# An antibody Fv against a RelE-family toxin

The target was a bacterial protein of the RelE family, the toxin component of a toxin-antitoxin system. Its site combined a helical face, the neighbouring N-terminal strand and part of the C-terminal helix.

Target sequence: MEKVFIAEYTPEALEQFNDLDIKNQDKILAAIKTFEIIGTKYKNINQLDYGLYEIKPKGVRAYFKYDENRKKIIIIGFIILKQTQKAPKRYMKQAIKNIENYKRSLKDD

Starting Fv, with heavy chain (HC) and light chain (LC): VH: EVQLEQSGAELMKPGASVKISCKATGYNIKFSTVEWIKQRPGHSLEWIGEIFSLAGYSYYNEKVKGKVTFTADASSNTAYMQLSSLTSEDSAVYYCARGVIPLLYWGQGTTLTVSS VL: DIELTQSPATLSVTPGDSVSLSCRASQSVYYGPHWYQQKSHESPRLLIKYTSELASGIPSRFSGSGSGTDFTLSINSVETEDFGVYFCQQFYGFLVTFGGGTKLDIK

In silico complex, binder last:
Amino acid sequence: MEKVFIAEYTPEALEQFNDLDIKNQDKILAAIKTFEIIGTKYKNINQLDYGLYEIKPKGVRAYFKYDENRKKIIIIGFIILKQTQKAPKRYMKQAIKNIENYKRSLKDD
Amino acid sequence: EVQLEQSGAELMKPGASVKISCKATGYNIKFSTVEWIKQRPGHSLEWIGEIFSLAGYSYYNEKVKGKVTFTADASSNTAYMQLSSLTSEDSAVYYCARGVIPLLYWGQGTTLTVSS
Amino acid sequence: DIELTQSPATLSVTPGDSVSLSCRASQSVYYGPHWYQQKSHESPRLLIKYTSELASGIPSRFSGSGSGTDFTLSINSVETEDFGVYFCQQFYGFLVTFGGGTKLDIK
Repeated sequence: MEKVFIAEYTPEALEQFNDLDIKNQDKILAAIKTFEIIGTKYKNINQLDYGLYEIKPKGVRAYFKYDENRKKIIIIGFIILKQTQKAPKRYMKQAIKNIENYKRSLKDD
Repeated sequence: EVQLEQSGAELMKPGASVKISCKATGYNIKFSTVEWIKQRPGHSLEWIGEIFSLAGYSYYNEKVKGKVTFTADASSNTAYMQLSSLTSEDSAVYYCARGVIPLLYWGQGTTLTVSS
Repeated sequence: DIELTQSPATLSVTPGDSVSLSCRASQSVYYGPHWYQQKSHESPRLLIKYTSELASGIPSRFSGSGSGTDFTLSINSVETEDFGVYFCQQFYGFLVTFGGGTKLDIK
């Protein structure tokens, strides 16, 4: 069975993931892996401003964009424990910055 | 604390099947992938594939397609790898690992010997 | 298509020597590779994560460096406990790829 999406992680997102306790690592990894496998049939996704999306299992969030240049790739830019019901704008800005920096590093190679 | 405990060494004859277990403690096995790795004596580590049981997902390296089947049992928190139609090429140590980046948590390995 | 090439295959040294082990990727590596040490009859142990970050409990004589496709594990002043096999490893999407390994032997 082929995956619908392939997740790539910015350095910041990987650090944030590794800083989570095991329970929250399990939650967000399960959500991201499920989204990779079933694609848009996975329903715990919010569309946000500026082409940003939020994967939202209970208690933890991952922020990503689809890579416009590489089909199937999603780029996870920020992972955080849920602070409020709505995504704080500072997290969204940081996710976008992390993803844009990541995309630039790929072009330099 | 995260631990992966594998079943003991197996001595098998060609043509048989074997099932290697990987019991997890300290986390719930269905919420992450279990990675399976083969190492023949004097050879490098060879990724066999992974199972993500929550989504009914398994991936097998093309080199082992048709040879290997992954299953998992949520009630015992245990993953399984079955190898079929055994040959001497299957003699190796087999590892399970928790599918996080990096691969920090490994099982102790299960030695499989296939001889006539 | 996705390969990690380690060299040399075997490196013989005397304790106290400083060494460098090479890992070359067939494609650019952005965040990685990771390095593992495997001693006889043991499972691999994580040494270096994300190219250059020491794993918990790993002595500072180990270091990692590199970018693009060329990466290096360095051991400053090899100790007798360091003999074994060293693997680099990378994730390419969902694929897990290991290098062929470098065996570090006593001379």

Every structure and binding outcome described here was computed rather than measured. Numbering is sequential along each chain, not an antibody scheme, and residues without an HC or LC label belong to the target.

In the starting model, CDR-H1 and CDR-H2 covered the helix from D26 to I37, while CDR-H3 lay against L14, F17 and N18. The light chain reached P11, L14 and both ends of the target chain. Each candidate was made from the running best and compared with it.

## CDR-H3 and the surrounding loops

The first candidate, HC A55S with LC Y31D, was a poorer predicted binder. HC A55 in CDR-H2 had rested against I37, and LC Y31 in CDR-L1 against P11 and L14. Both edits put polar groups beside nonpolar surface, a plausible cost, but the variant could not be placed reliably. The starting design remained the running best.

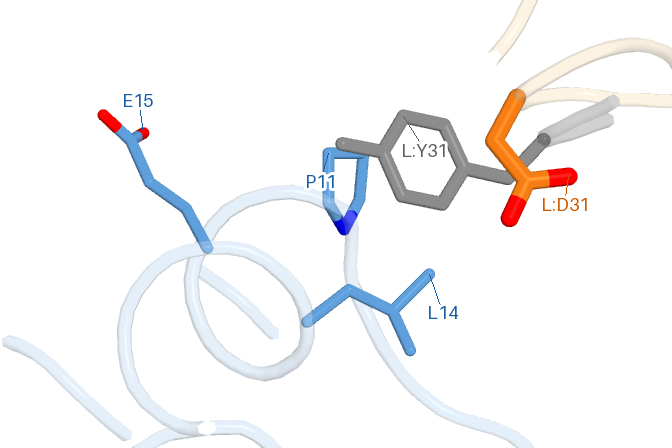
LC Y31D near target P11, L14 and E15, with the old side chain gray, the new one orange and target residues blue. These views use one predicted model apiece and draw its polar contacts as dashes; a bond that most other predictions lack is treated as absent in the text.

HC I101L with LC G32Y was favored by the calculation and became the running best. In CDR-H3, HC I101 had touched L14 and made a backbone hydrogen bond to N18, whereas the leucine lay against Y9. LC Y32 gave CDR-L1 a contact with P11 that glycine had lacked. Either leucine's different branching or the added ring could have improved the fit.

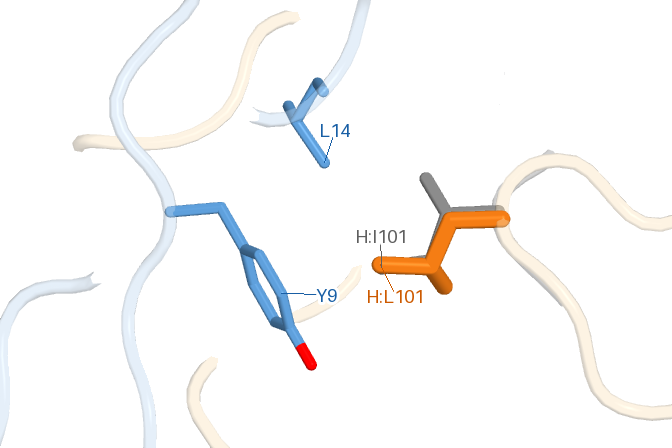
HC I101L beside target Y9 and L14.

HC Y27V/L101V was expected to be a much weaker binder. HC Y27 in CDR-H1 had only grazed I22 and D26, while HC L101 had met Y9. Valine may have been too short to reach that ring, though no dependable pose emerged to show it.

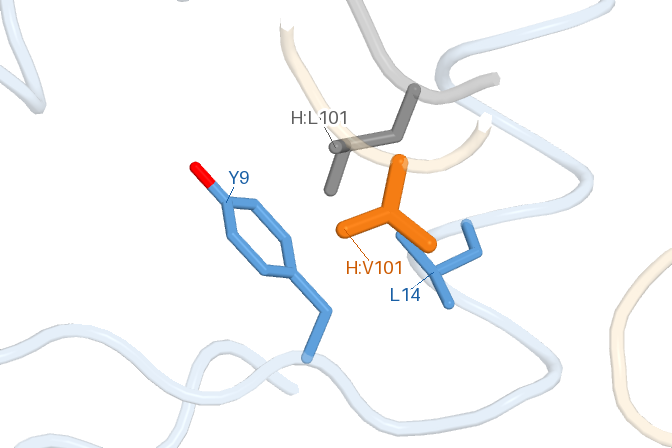
HC L101V with target Y9 and L14.

The calculation strongly disfavored HC S32W/S58H. HC S32 in CDR-H1 had hydrogen-bonded to D26, and HC S58 in CDR-H2 had brushed M1. The variant's placement was uncertain, so crowding by the bulky tryptophan was only a possible explanation.

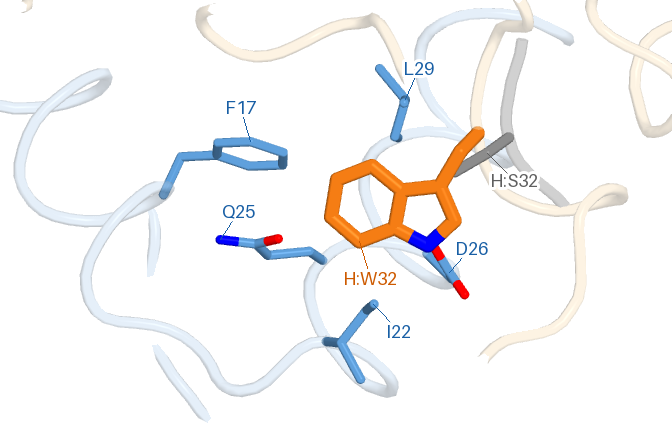
HC S32W laid onto the earlier design's pose, among target F17, I22, Q25, D26 and L29.

HC T33W/L101H was also expected to hurt badly. It replaced a small CDR-H1 residue lying against K33 with a large ring, and the leucine beside Y9 with a more polar one. Either might have fitted poorly, but again the model settled on no trustworthy arrangement.

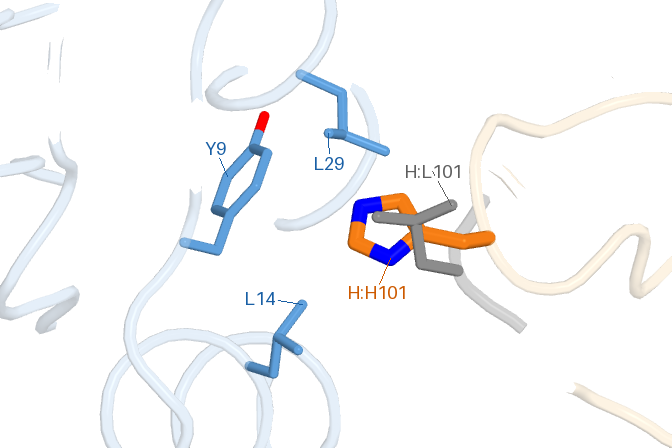
HC L101H near target Y9, L14 and L29.

## The N-terminal strand and its neighbours

With HC P102K and LC F94T, the modelled interaction got much stronger, and this candidate became the running best. HC P102 in CDR-H3 had hardly reached N18. The lysine lay along Y9 and hydrogen-bonded to the backbone of A7, a suitable role for a long side chain tipped with a donor. In CDR-L3, threonine only skimmed K3 and I6, where LC F94 had pressed against K3.

Elsewhere, HC F31 gained a backbone-to-backbone hydrogen bond with A30, HC F52 reached T34 and HC L101 reached L14. The whole Fv seemed to have settled differently, and neither edit could take the credit alone.

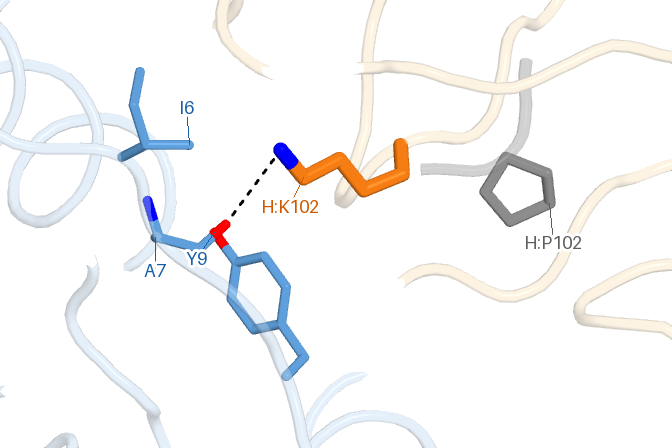
HC P102K with target I6, A7 and Y9, the old binder laid onto the new pose.

LC Y32V/T94W made a far poorer predicted binder. Valine lost the light contacts of LC Y32 with Y9, P11, Y102 and S105. LC W94 engaged Y9 and the A7 backbone, the same partners that HC K102 used. Despite some new contacts, the HC F31 backbone bond, the HC E50 salt bridge with K3 and the HC L101 contact with L14 disappeared, suggesting a shift of the heavy chain.

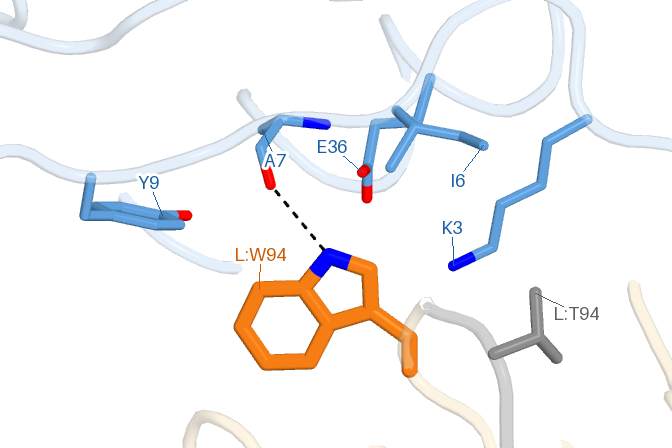
LC T94W with target K3, I6, A7, Y9 and E36, the old binder laid onto the new pose.

HC S58T with LC Y31I left predicted binding about the same, and the running best was kept. HC T58 just reached M1, where serine had held no lasting contact. LC I31 traded the tyrosine's contact with E8 for a faint one with Y102. Both positions appeared tolerant in this pose.

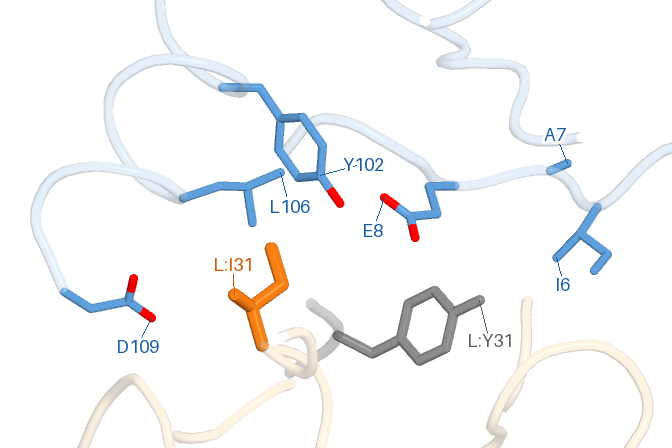
LC Y31I among target I6, A7, E8, Y102, L106 and D109.

## The helical face

HC R98F with LC Y31F was heavily disfavored by the calculation. HC R98 in CDR-H3 had formed a salt bridge with D26, and LC Y31 had touched E8, but neither phenylalanine held on to the target. The HC F31 backbone bond and the HC T33 contact with K33 also went. Since the previous candidate had tolerated a change at LC position 31, the lost charge pair was the likelier cause.

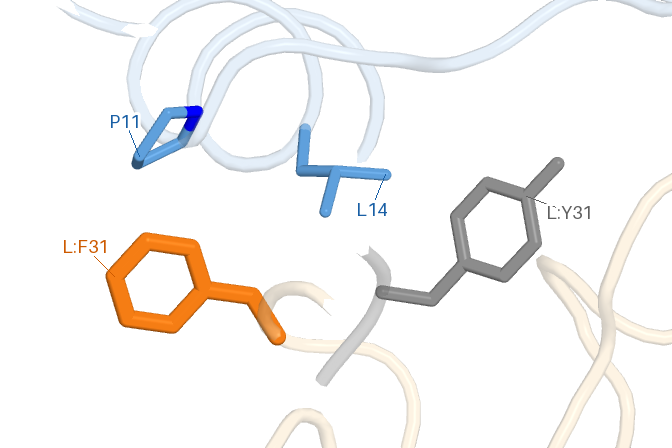
LC Y31F with target P11 and L14, the old binder laid onto the new pose.

The modelled interaction got much weaker with HC G26L and LC Y50L. HC G26 in CDR-H1 had grazed I22, and its replacement made no lasting contact. In CDR-L2, leucine still met L14 as LC Y50 had, while HC F52 lost T34. These small differences did not explain so large a drop.

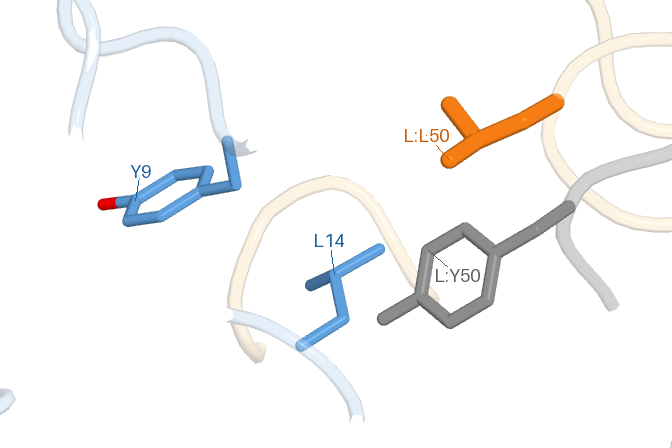
LC Y50L beside target Y9 and L14.

HC T33E/K102I was expected to bind far more weakly. HC E33 kept the threonine's contact with K33 and added salt bridges to K3 and K33, but sat close to the like-charged E36. HC I102, with no side-chain donor, lost both A7 and Y9, and the HC F31 backbone bond vanished too. The new charge pairs apparently could not offset the repulsion, the lost strand contacts or both.

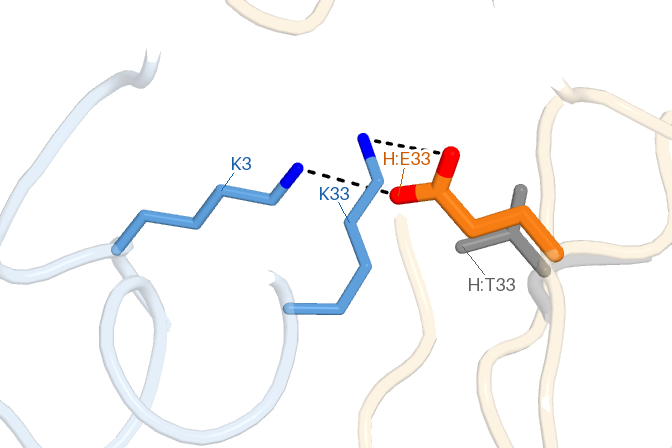
HC T33E with target K3 and K33.

HC L54T with LC Y50R was disfavored. Threonine gave up the marginal contacts that HC L54 in CDR-H2 had made with A30 and T34, while LC R50 still lay against L14. As with the earlier leucine at this LC position, keeping the contact was not enough, and a broad ring may have covered L14 better.

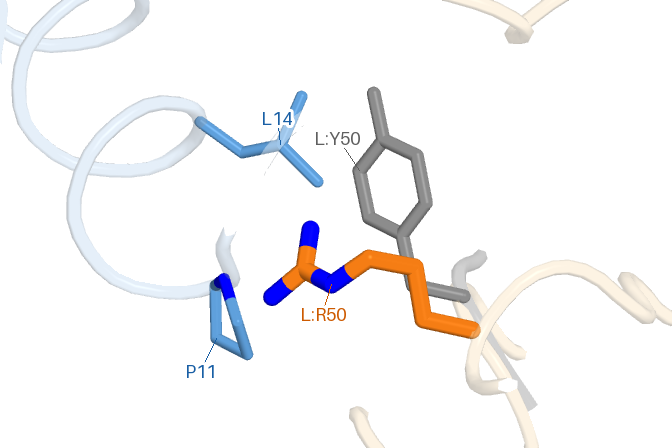
LC Y50R near target P11 and L14.

## The C-terminal helix and the heavy-chain loops

LC S28Y/Y30R, both in CDR-L1, was expected to hurt. LC Y28 made fuller contact with D109 than serine had. LC Y30 had lain against E8, R70 and L106, with a backbone hydrogen bond to Y102, whereas arginine paired with E8 but brought its positive charge near R70. The light chain gained bonds to Y9 and N18, yet the heavy chain lost its A30 backbone bond, K3 salt bridge and T34 contact. This mixed-charge patch probably suited a neutral ring better.

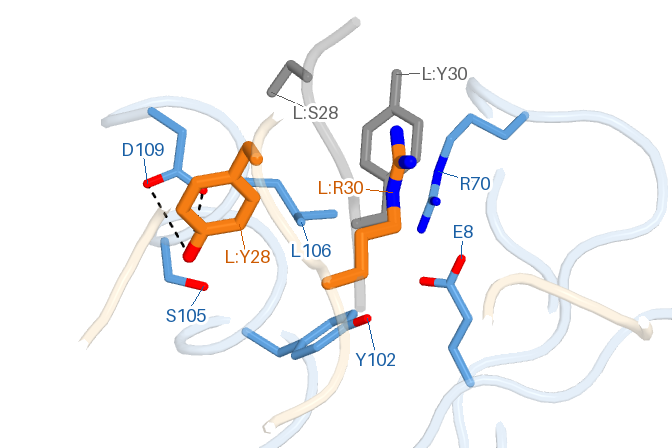
LC Y30R and LC S28Y with target E8, R70, Y102, S105, L106 and D109.

A much poorer predicted binder came from HC V100T with LC Y31V. In CDR-H3, threonine kept the valine's contacts with F17 and L29 but put a hydroxyl into that nonpolar patch, which may have been costly. LC V31 lost E8. The HC E50 salt bridge moved from K3 to K33, and the heavy chain's A30 backbone bond and T34 contact were lost.

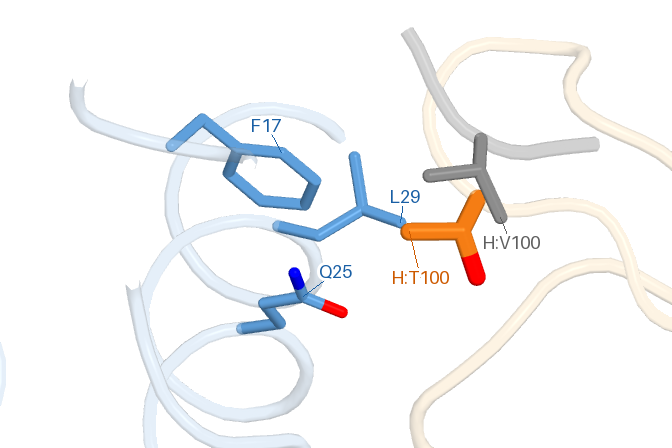
HC V100T with target F17, Q25 and L29.

HC G56D/L103V made no appreciable difference to the prediction and was not carried forward. These CDR-H2 and CDR-H3 positions had no regular target contact before or after. LC Y30 lost its backbone bond to Y102, which therefore looked dispensable.

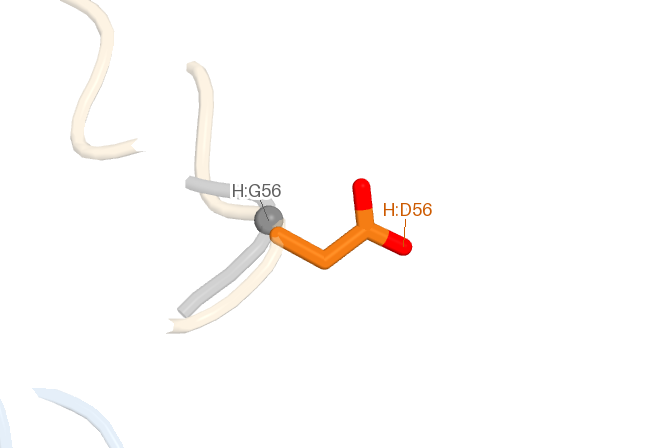
HC G56D, with no target residue close enough to be drawn.

HC K30I/A55V was expected to help, and became the running best. HC position 30 in CDR-H1 stayed clear of the target with either residue. HC V55 covered T34 as well as I37, where alanine had reached only I37, and LC Y31 moved from E8 to Y102. Fuller nonpolar coverage of the helix was a plausible reason, consistent with the earlier serine result at HC position 55, although an indirect effect of HC K30I remained possible.

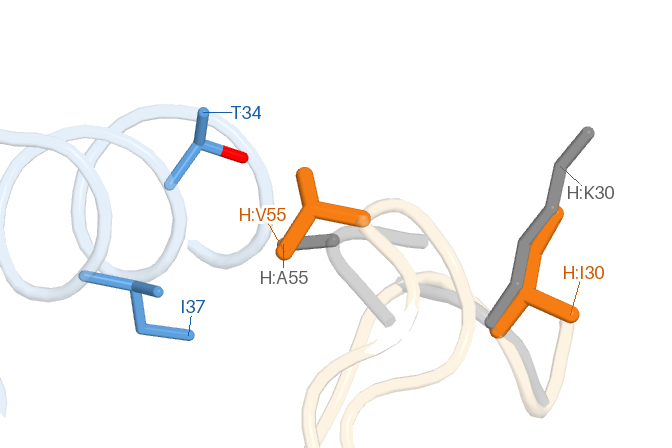
HC A55V and HC K30I with target T34 and I37.

HC V100I with LC Y30I greatly weakened the modelled interaction. The larger HC I100 kept F17 but lost L29. LC I30 touched Y102 and L106 but could not replace the tyrosine's hydrogen bond to S105. The backbone bonds from HC N28 to D26 and HC F31 to A30 disappeared, and HC E50 again switched from K3 to K33. Together with the threonine variant, this suggested that HC position 100 was sensitive to both size and polarity.

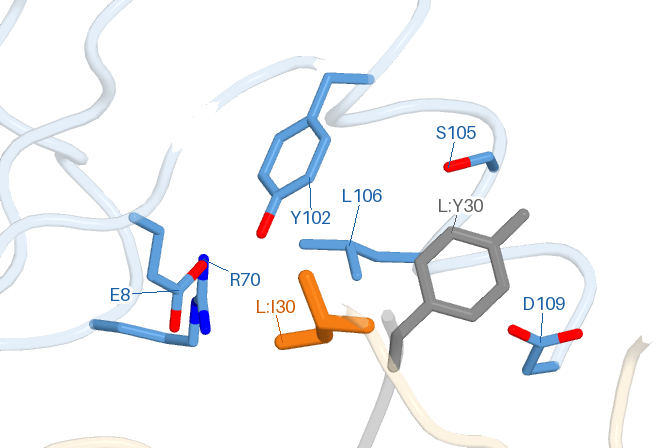
LC Y30I among target E8, R70, Y102, S105, L106 and D109.

The calculation came out strongly against HC S32R/L101A. HC S32 had only brushed L29, while arginine lay against it, hydrogen-bonded to Q25 and formed a salt bridge with D26. However, HC R98 lost its own bridge to D26, and both CDR-H1 backbone bonds went. HC A101 kept only F17 from the leucine's contacts with Y9, L14, F17 and L29. The arginine seemed to displace existing interactions, while alanine left a hydrophobic patch underfilled.

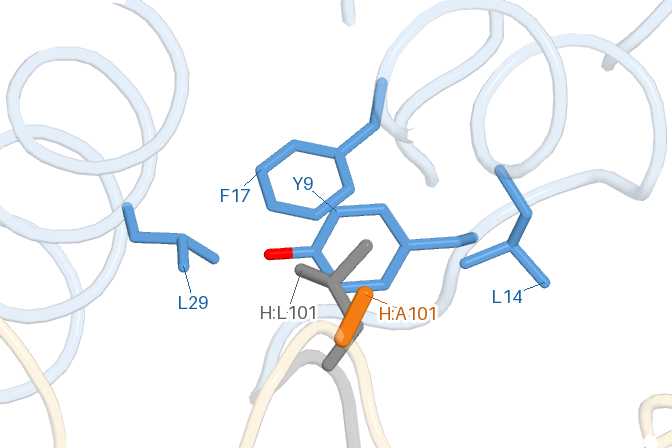
HC L101A with target Y9, L14, F17 and L29.

## What the target asked of a binder

The best design overall carried HC K30I/A55V/I101L/P102K and LC G32Y/F94T. It was a far better predicted binder than the start, with a confidently modelled interface.

Final sequence: VH: EVQLEQSGAELMKPGASVKISCKATGYNIIFSTVEWIKQRPGHSLEWIGEIFSLVGYSYYNEKVKGKVTFTADASSNTAYMQLSSLTSEDSAVYYCARGVLKLLYWGQGTTLTVSS VL: DIELTQSPATLSVTPGDSVSLSCRASQSVYYYPHWYQQKSHESPRLLIKYTSELASGIPSRFSGSGSGTDFTLSINSVETEDFGVYFCQQFYGTLVTFGGGTKLDIK

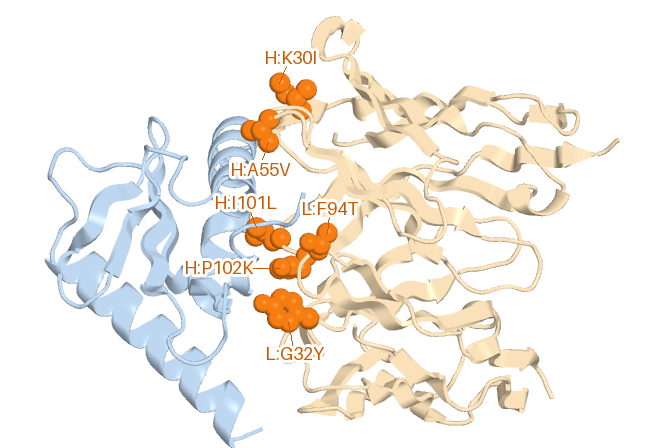
The whole final complex, with the target pale blue, the binder pale orange and side chains that differ from the start as orange spheres.

Because edits always came in pairs, preferences at single positions were inferences. The predictions favored closely fitted aliphatic side chains on the Y9, L14, F17 and L29 patch, with valine at HC 100 and leucine at HC 101. Beside these, they favored a long donor, HC K102, reaching the A7 backbone, and a small residue at LC 94.

Along the helix, the favored design paired HC R98 with D26 and covered A30, K33, T34 and I37 with HC F31, F52, V55 and Y57. Small residues at HC 32 and 33 accompanied the CDR-H1 backbone bonds, and HC E50 paired with K3. Tyrosines were favored at LC 30 against S105 and L106, at LC 32 by the strand and at LC 50 against L14.

The predictions argued against bulk at HC 32 and 33, shorter or polar residues on the hydrophobic patch, and charges placed near the like-charged E36 or R70. Candidates that added salt bridges while losing the backbone bond to A30 were consistently disfavored.